Biochemist: The target is a CdiI immunity protein domain-containing protein from Dyella: MGRLDQFFGGYFHQDWSEDDSSWQAVVWRYRADGMGAEAGLVAEEIVQLINRNPDDDSLAAKLNQLGCFYWPGAKDLYRAWLFEVADALR

The starting antibody Fv, numbered sequentially along each chain, is: VH: QVQLVQSGAEVAKPGTSVKLSCKASGYTFPNSRTQWVKQRPGQGLEWIGTIRLSDGKTGYAQKFQGKATLTADKSSKTVYMHLSSLASEDSAVYYCARNGYEGGGLRYYWGQGTSVTVSS VL: DIVMTQSHLSMSTSLGDPVSITCKASQDIANRLAWYQQKPGQSPRRLIYSASNRDIGVPDRFTGSGAGTDFTFTISSVQAEDLAVYYCQQHYRRPKTFGGGTKLEIK

The two are predicted to dock like this:
């Protein structure tokens, strides 16, 4: 299982918003659960994911395959959100 | 292979209670929730409630508050549902479901179901 | 509670034909809609989540569409093994209610 599968599938699953009030709270809980050693590597892989998917539709499709249920309001908002997530993991 | 294995069929008298179990084998996401669903014979699916294995936090449909109680045992990867004050309308198959990961991808697993029959 | 309505209790179709099943939510649920297949004597299986995303291993003939309150599940070419009851479920908020189900019958 890859790092992005564990991060998105494990923490942004179908019910994520029932347990956390914001995506920032999810990232904080990821680090608090002892995943801090992995956080920098996850951030690097998120940047690679962004770079490998310059099209908004392909980026959204990859996130769905990774089990990400976070919705930023539009597909073209995922890219900015992912940069914020990577910054929060650093 | 990740699977959800549920406890065996129950036959109970009205007014009694039963405790059902749902045990995960294989990988369990740390923050996943297990959902519980009721299906009466020949009827549709009803959402009962949810429980997070890691800390036992629950949520219930209003219809099932006071009827169903969900608990979790993190060490055995098992969640339980206690059904109280059994009546004929509680006769149903009860399913558990949750996300998992297998074969390089996200999966959504259902247990095989536990039949509860309330008979006089 | 969000009420999920599947207007048809059953639908009859022929092998190889397309079929569409509809689901209506009592309020806006964005794209937070899943479709389940339950074959006779079996547990439900999720086919579609977030309105249009197929789960792994789900054949391409199964598609989902819609947003807001109106959702459609389509089988592009019905196969014999598609005989089942199909349920929608909203995963927008608790309680995560199901539609009443639509039984697909094959003539």
């Amino acid at each position: 299982m890859g790092r992005l599968d564990q991060f998105f599938g494990g923490y942004f699953h179908q019910d994520w918003s029932e347990d956390d009030s914001s995506w920032q709270a999810v990232v904080w809980r990821y680090r608090a659960d002892g995943m801090g050693a992995e956080a920098g590597l996850v951030a690097e892989e998120i940047v690679q994911l962004i770079n490998r998917n310059p099209d908004d539709d392909s980026l959204a499709a990859k996130l769905n395959q990774l089990g990400c249920f976070y919705w930023p309001g539009a597909k073209d908002l995922y890219r900015a959100w992912l940069f914020e997530v990577a910054d929060a993991l650093r | 292979q990740v699977q959800l294995v549920q406890s065996g069929a129950e036959v109970a008298k009205p007014g009694t209670s039963v405790k059902l179990s749902c045990k995960a084998s294989g990988y369990t996401f740390p923050n996943s929730r297990t959902q519980w669903v009721k299906q009466r014979p020949g009827q549709g699916l009803e959402w009962i409630g949810t429980i997070r294995l890691s800390d036992g936090k629950t949520g219930y449909a209003q219809k099932f508050q006071g009827k169903a109680t969900l608990t979790a045992d993190k060490s055995s990867k098992t969640v339980y549902m206690h059904l109280s004050s059994l009546a004929s309308e509680d006769s149903a198959v009860y399913y558990c479901a949750r996300n998992g990961y297998e074969g390089g991808g996200l999966r959504y697993y259902w247990g095989q179901g536990t039949s509860v029959t309330v008979s006089s | 509670d969000i009420v999920m309505t599947q207007s048809h209790l059953s639908m009859s179709t022929s092998l190889g034909d397309p079929v569409s099943i509809t689901c209506k939510a009592s309020q806006d649920i964005a794209n937070r809609l899943a479709w389940y297949q339950q074959k006779p004597g079996q547990s439900p299986r999720r086919l579609i989540y977030s309105a249009s995303n197929r789960d792994i291993g789900v054949p391409d003939r199964f598609t989902g569409s819609g947003a807001g309150t109106d959702f459609t599940f389509t089988i592009s070419s019905v196969q014999a093994e598609d005989l089942a009851v199909y349920y929608c479920q909203q995963h927008y908020r608790r309680p995560k209610t199901f539609g009443g189900g639509t039984k697909l019958e094959i003539k």

Structural biologist: Every structure and outcome here is a computed prediction, with no laboratory measurement behind it.

Biochemist: The first trial pairs H:F29W with H:R52Y, where H: and L: mark the heavy and light chains and target residues go unprefixed. Good or bad for binding?

Structural biologist: Bad; predicted binding drops sharply. Originally, H:F29 rests against M1, G9 and G10, and H:R52 forms a salt bridge with D19. The variant cannot be placed reliably, so its contacts offer no explanation. The starting design remains the current lead.

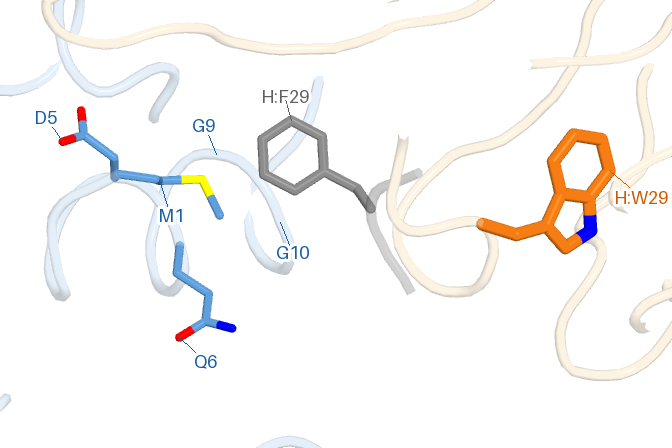
H:F29W overlaid on the earlier pose near M1, G9 and G10, with the old side chain gray, the new one orange and target residues blue. Each close-up shows one of several predicted models, with close polar atoms joined by dashes; the text counts only contacts that most of the models share.

Biochemist: Would L:R94N make a stronger or weaker binder?

Structural biologist: Neither; it is predicted to be comparable and is not kept. Asparagine gives up the salt bridge to E18 but still touches it and makes a backbone hydrogen bond. H:K57 also gains a bond to the E18 backbone, which may help compensate.

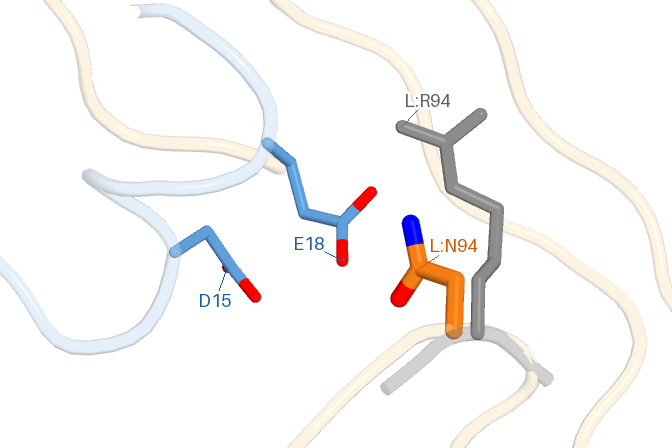
L:R94N beside target D15 and E18.

Biochemist: Would H:R33Y with L:R32K bind more weakly or more strongly than the current lead?

Structural biologist: Much more strongly, by prediction, and both changes carry forward. H:R33 offered only a salt bridge to D19; tyrosine hydrogen-bonds to D19 and lies against H13, D15 and D19. L:K32 preserves the bond to the F69 backbone. The ring's broader contact is a plausible cause, though the changes are not separated.

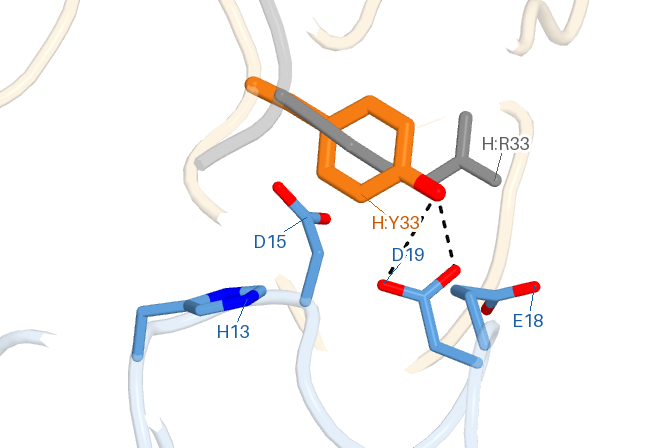
H:R33Y among target H13, D15, E18 and D19.

Biochemist: Is H:Y101F predicted to be the better binder?

Structural biologist: No, comparable, so tyrosine stays. Either ring in this CDR-H3 position sits against M1 and D5, suggesting that the hydroxyl adds little.

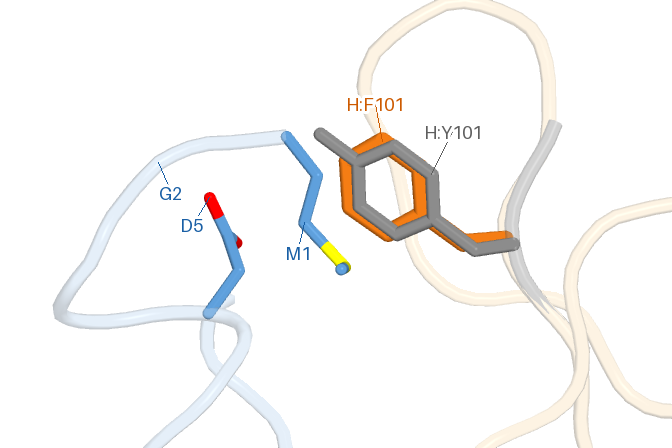
H:Y101F near target M1, G2 and D5.

Biochemist: Would L:R93K be a step backward?

Structural biologist: More like standing still in the predictions, and it is dropped. Both arginine and lysine only graze E18 from CDR-L3, so there seems little to gain or lose.

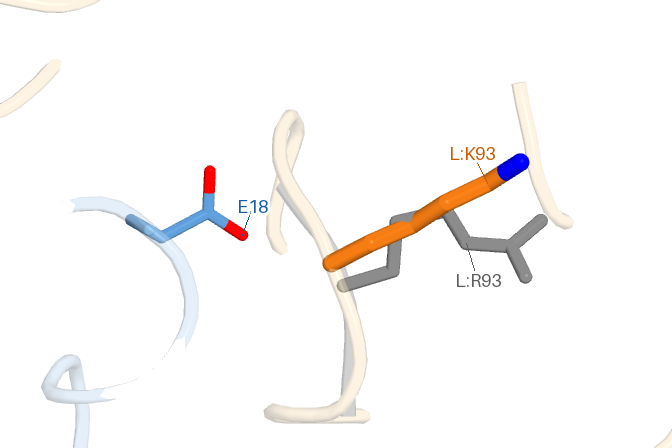
L:R93K beside target E18.

Biochemist: Is L:K96R good or bad for binding?

Structural biologist: Neither; predicted binding holds steady, and lysine stays. Lysine pairs with D15, while arginine reaches both D15 and E18. However, neighboring L:R94 switches from E18 to D15, so the loop appears mainly to redistribute its salt bridges.

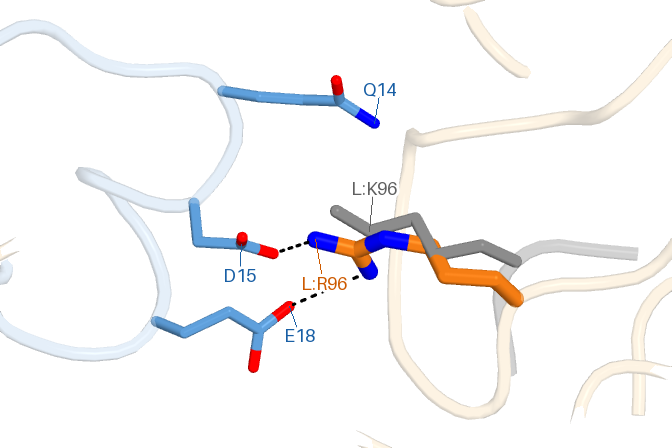
L:K96R with target Q14, D15 and E18.

Biochemist: With L:Y49F and L:R94E together, would you call the binder stronger or weaker?

Structural biologist: Neither; computed binding is similar, and the pair is set aside. Phenylalanine, in the framework, keeps F69 contact but loses N64. Glutamate replaces attraction to E18 with a nearby like charge, although it makes a backbone hydrogen bond. New bonds from H:K57 to the E18 backbone and H:N99 to Q14 may offset the cost.

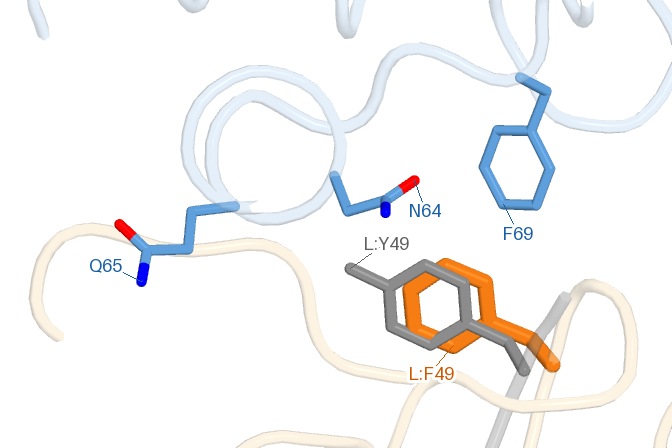
L:Y49F near target N64, Q65 and F69.

Biochemist: Would L:A30K weaken or strengthen binding?

Structural biologist: Probably neither; the predictions are roughly equal, so alanine stays. Neither side chain makes a lasting target contact from this CDR-L1 position, leaving the added charge without a partner there.

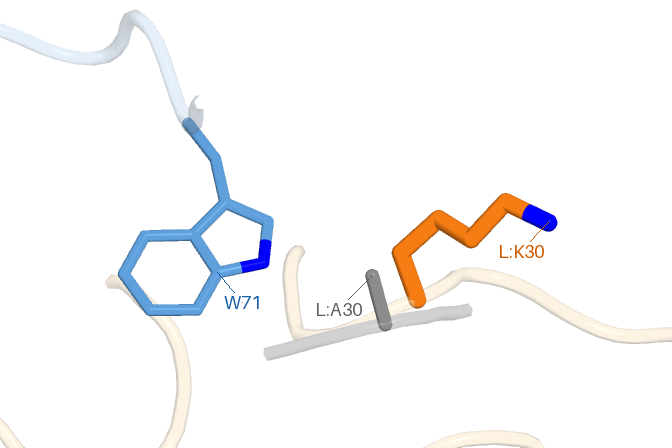
L:A30K with target W71.

Biochemist: Is H:Y33R with L:Y49F predicted to bind better?

Structural biologist: No, worse, and the current lead stands. Arginine restores the D19 salt bridge and touches D15, but loses the ring's packing against H13 and D19. Phenylalanine loses the bond to the N64 backbone. Since L:Y49F is tolerated in the earlier pairing, I suspect the loss of H:Y33, though neither trial isolates it.

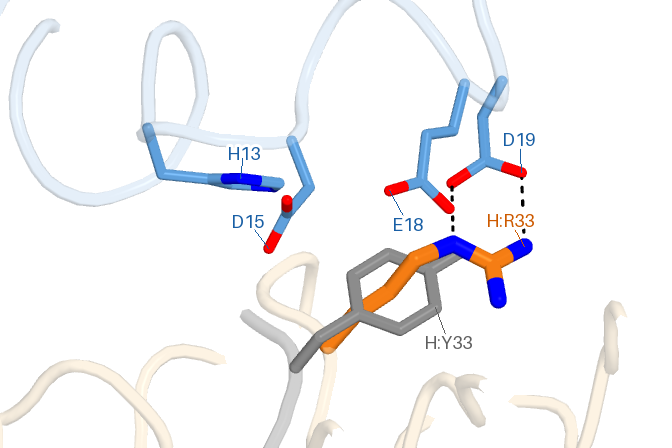
H:Y33R among target H13, D15, E18 and D19.

Biochemist: Would H:F29Y set the binder back?

Structural biologist: No, predicted binding stays level, and phenylalanine is retained. Tyrosine covers the same M1, G9 and G10 patch. Glycines leave the backbone exposed, which probably suits either flat ring.

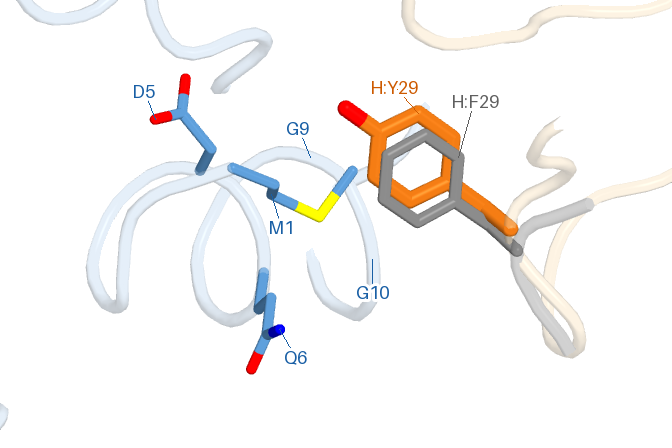
H:F29Y against target M1, G9 and G10.

Biochemist: What about H:R52Y with L:N53S: good or bad?

Structural biologist: Bad; predicted binding falls steeply, and neither is kept. In CDR-H2, tyrosine loses the D19 salt bridge and only brushes G10 and H13. Serine keeps a hydrogen bond to N64 but loses the packing. Elsewhere, H:F29 loses G10 and H:N31 loses its backbone bond to H13. Both trials containing H:R52Y fare badly, which suggests the arginine matters, but each includes another change.

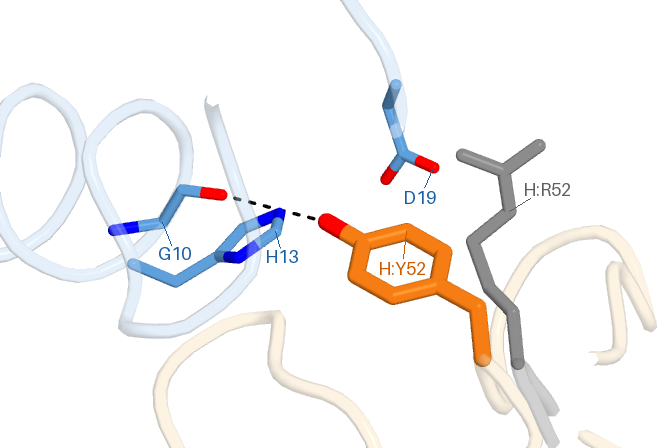
H:R52Y with target G10, H13 and D19.

Biochemist: Would H:N31R give a stronger or weaker binder?

Structural biologist: Stronger, as modelled, and it joins the current lead. This CDR-H1 position keeps its backbone bond to H13, while the longer side chain lies along Y11 and R29 and forms a salt bridge with D33. Those gains apparently outweigh having the positive charge of R29 nearby.

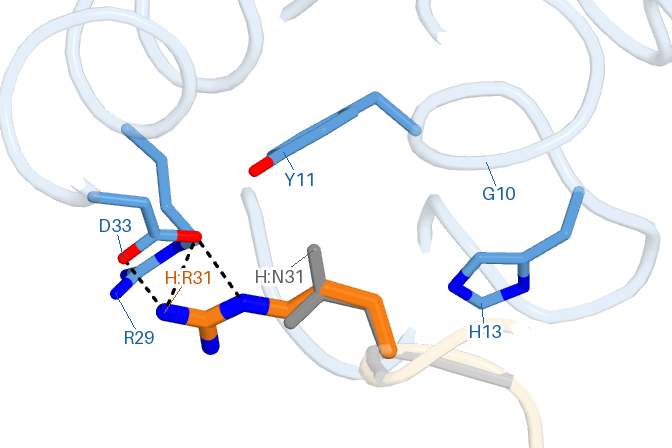
H:N31R among target Y11, H13, R29 and D33.

Biochemist: Is H:S32H, next door, predicted to improve binding?

Structural biologist: No, it comes out comparable, so serine stays. Serine scarcely reaches G9 and H13, whereas histidine bonds to the G9 backbone and presses against G10 and H13. Meanwhile L:R94 loses its E18 salt bridge, perhaps cancelling the benefit.

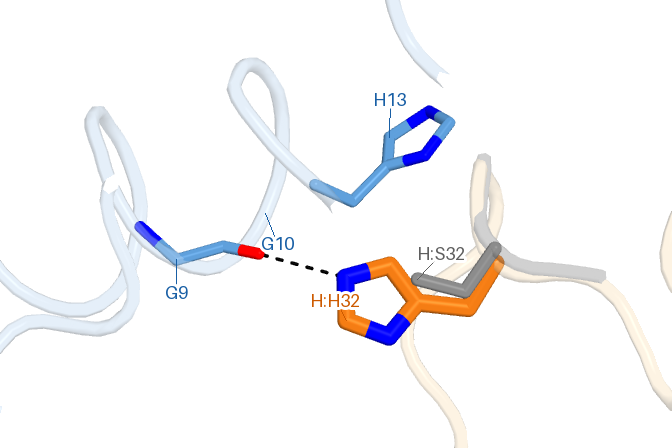
H:S32H near target G9, G10 and H13.

Biochemist: Would H:F29N be a step backward?

Structural biologist: Yes, a large one in predicted binding, and it is discarded. Asparagine gains a hydrogen bond to the G9 backbone but gives up the packing on M1, G9 and G10. A small polar group seems a poor substitute for that broad nonpolar face.

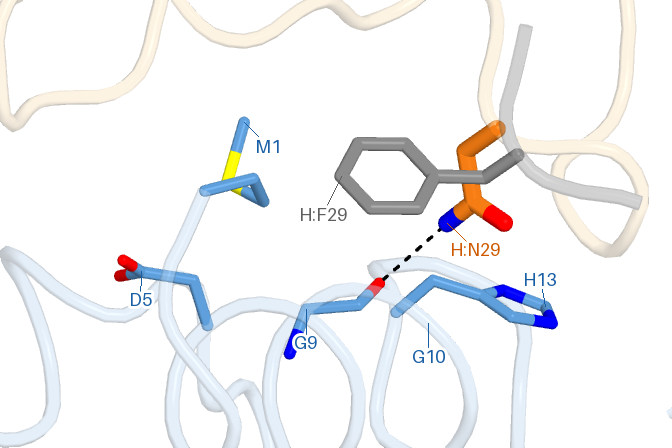
H:F29N near target M1, G9 and G10.

Biochemist: Does L:Y49N help or hurt?

Structural biologist: It helps; predicted affinity rises, and the change carries forward. Asparagine still contacts F69 but loses the hydrogen bond to the N64 backbone. Nothing new appears, so the contacts do not explain the gain.

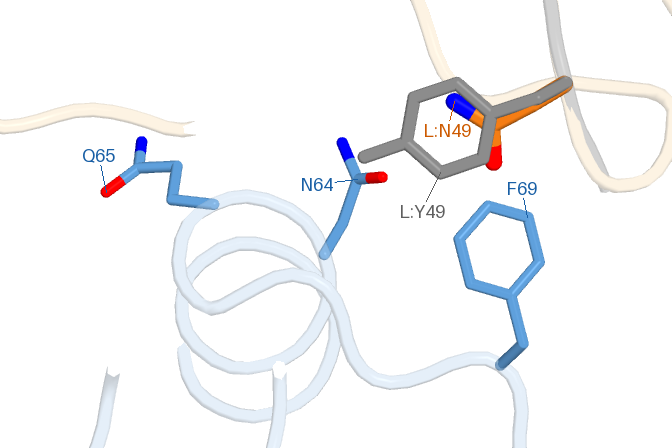
L:Y49N beside target N64, Q65 and F69.

Biochemist: Would you call H:F29I stronger or weaker?

Structural biologist: Far weaker, by prediction, so phenylalanine stays. Isoleucine holds on to M1 but loses G9 and G10. Being hydrophobic appears insufficient: a branched side chain probably cannot cover the glycines as a flat ring does.

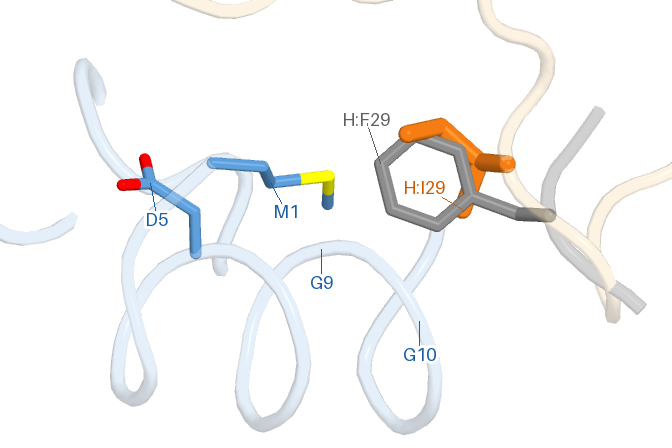
H:F29I with target M1, G9 and G10.

Biochemist: Would H:Y27F bind more weakly or more strongly than the current lead?

Structural biologist: Probably neither; expected binding is about equal, and the change is not adopted. Both rings meet M1 from CDR-H1, so the hydroxyl looks dispensable.

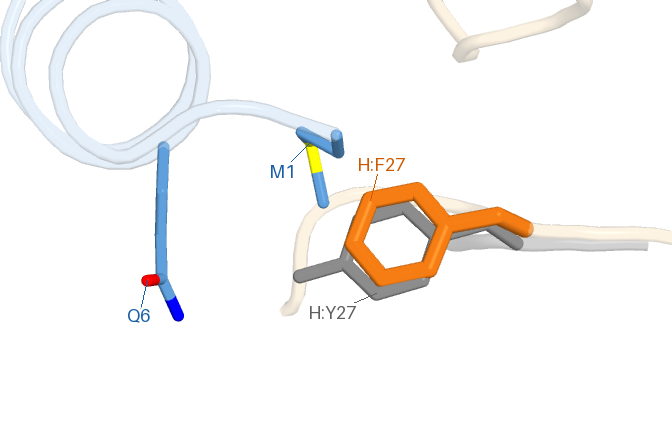
H:Y27F near target M1 and Q6.

Biochemist: Is H:N99D predicted to be the better binder?

Structural biologist: No, much the same, and asparagine stays. From CDR-H3 it skims G9 and H13, while aspartate skims only H13. Elsewhere, L:R46 loses its Q14 bond, L:R94 and L:K96 lose their E18 bridges, and L:R94 gains one to D15, with little net effect.

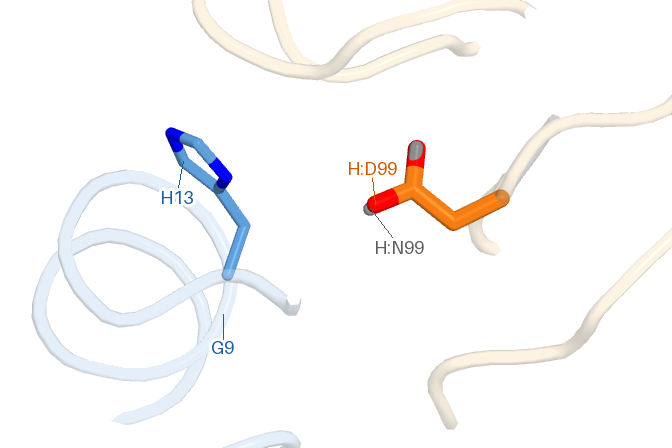
H:N99D near target G9 and H13.

Biochemist: Which design comes out best overall?

Structural biologist: The one carrying H:N31R, H:R33Y, L:R32K and L:Y49N, which has a confidently modelled interface and is predicted to bind far better than the start: VH: QVQLVQSGAEVAKPGTSVKLSCKASGYTFPRSYTQWVKQRPGQGLEWIGTIRLSDGKTGYAQKFQGKATLTADKSSKTVYMHLSSLASEDSAVYYCARNGYEGGGLRYYWGQGTSVTVSS VL: DIVMTQSHLSMSTSLGDPVSITCKASQDIANKLAWYQQKPGQSPRRLINSASNRDIGVPDRFTGSGAGTDFTFTISSVQAEDLAVYYCQQHYRRPKTFGGGTKLEIK

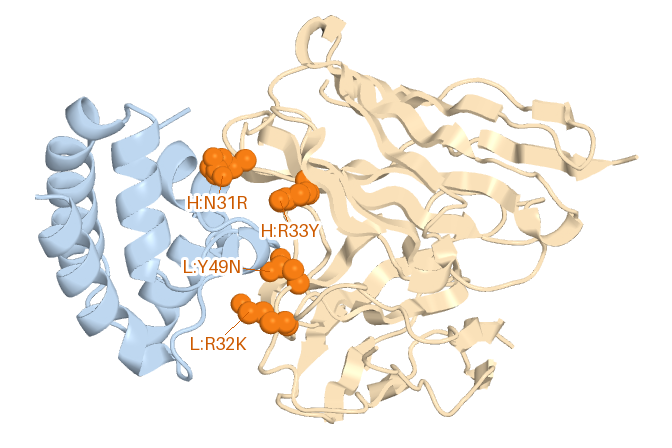
The final complex, with the target pale blue, the binder pale orange and side chains that differ from the start as orange spheres.

Biochemist: So what does this target want from a binder?

Structural biologist: The predictions favor a flat ring, phenylalanine or tyrosine, at H:29 over M1, G9 and G10, and arginine at H:31 reaching Y11 and D33. They also favor tyrosine at H:33 against H13, D15 and D19, and arginine at H:52 paired with D19, although that evidence comes from paired changes. The rings at H:27 and H:101 meet M1 with or without a hydroxyl.

On the light chain, asparagine is favored over tyrosine at L:49 beside F69, and either lysine or arginine at L:32 bonds to the F69 backbone. Either also serves at L:96 near D15 and E18, while the L:94 salt bridge appears dispensable. Changes at the barely engaged L:30, L:93 and H:99 bring no predicted gain. The things to avoid are small polar or branched side chains at H:29 and, less certainly, giving up H:Y33 or H:R52.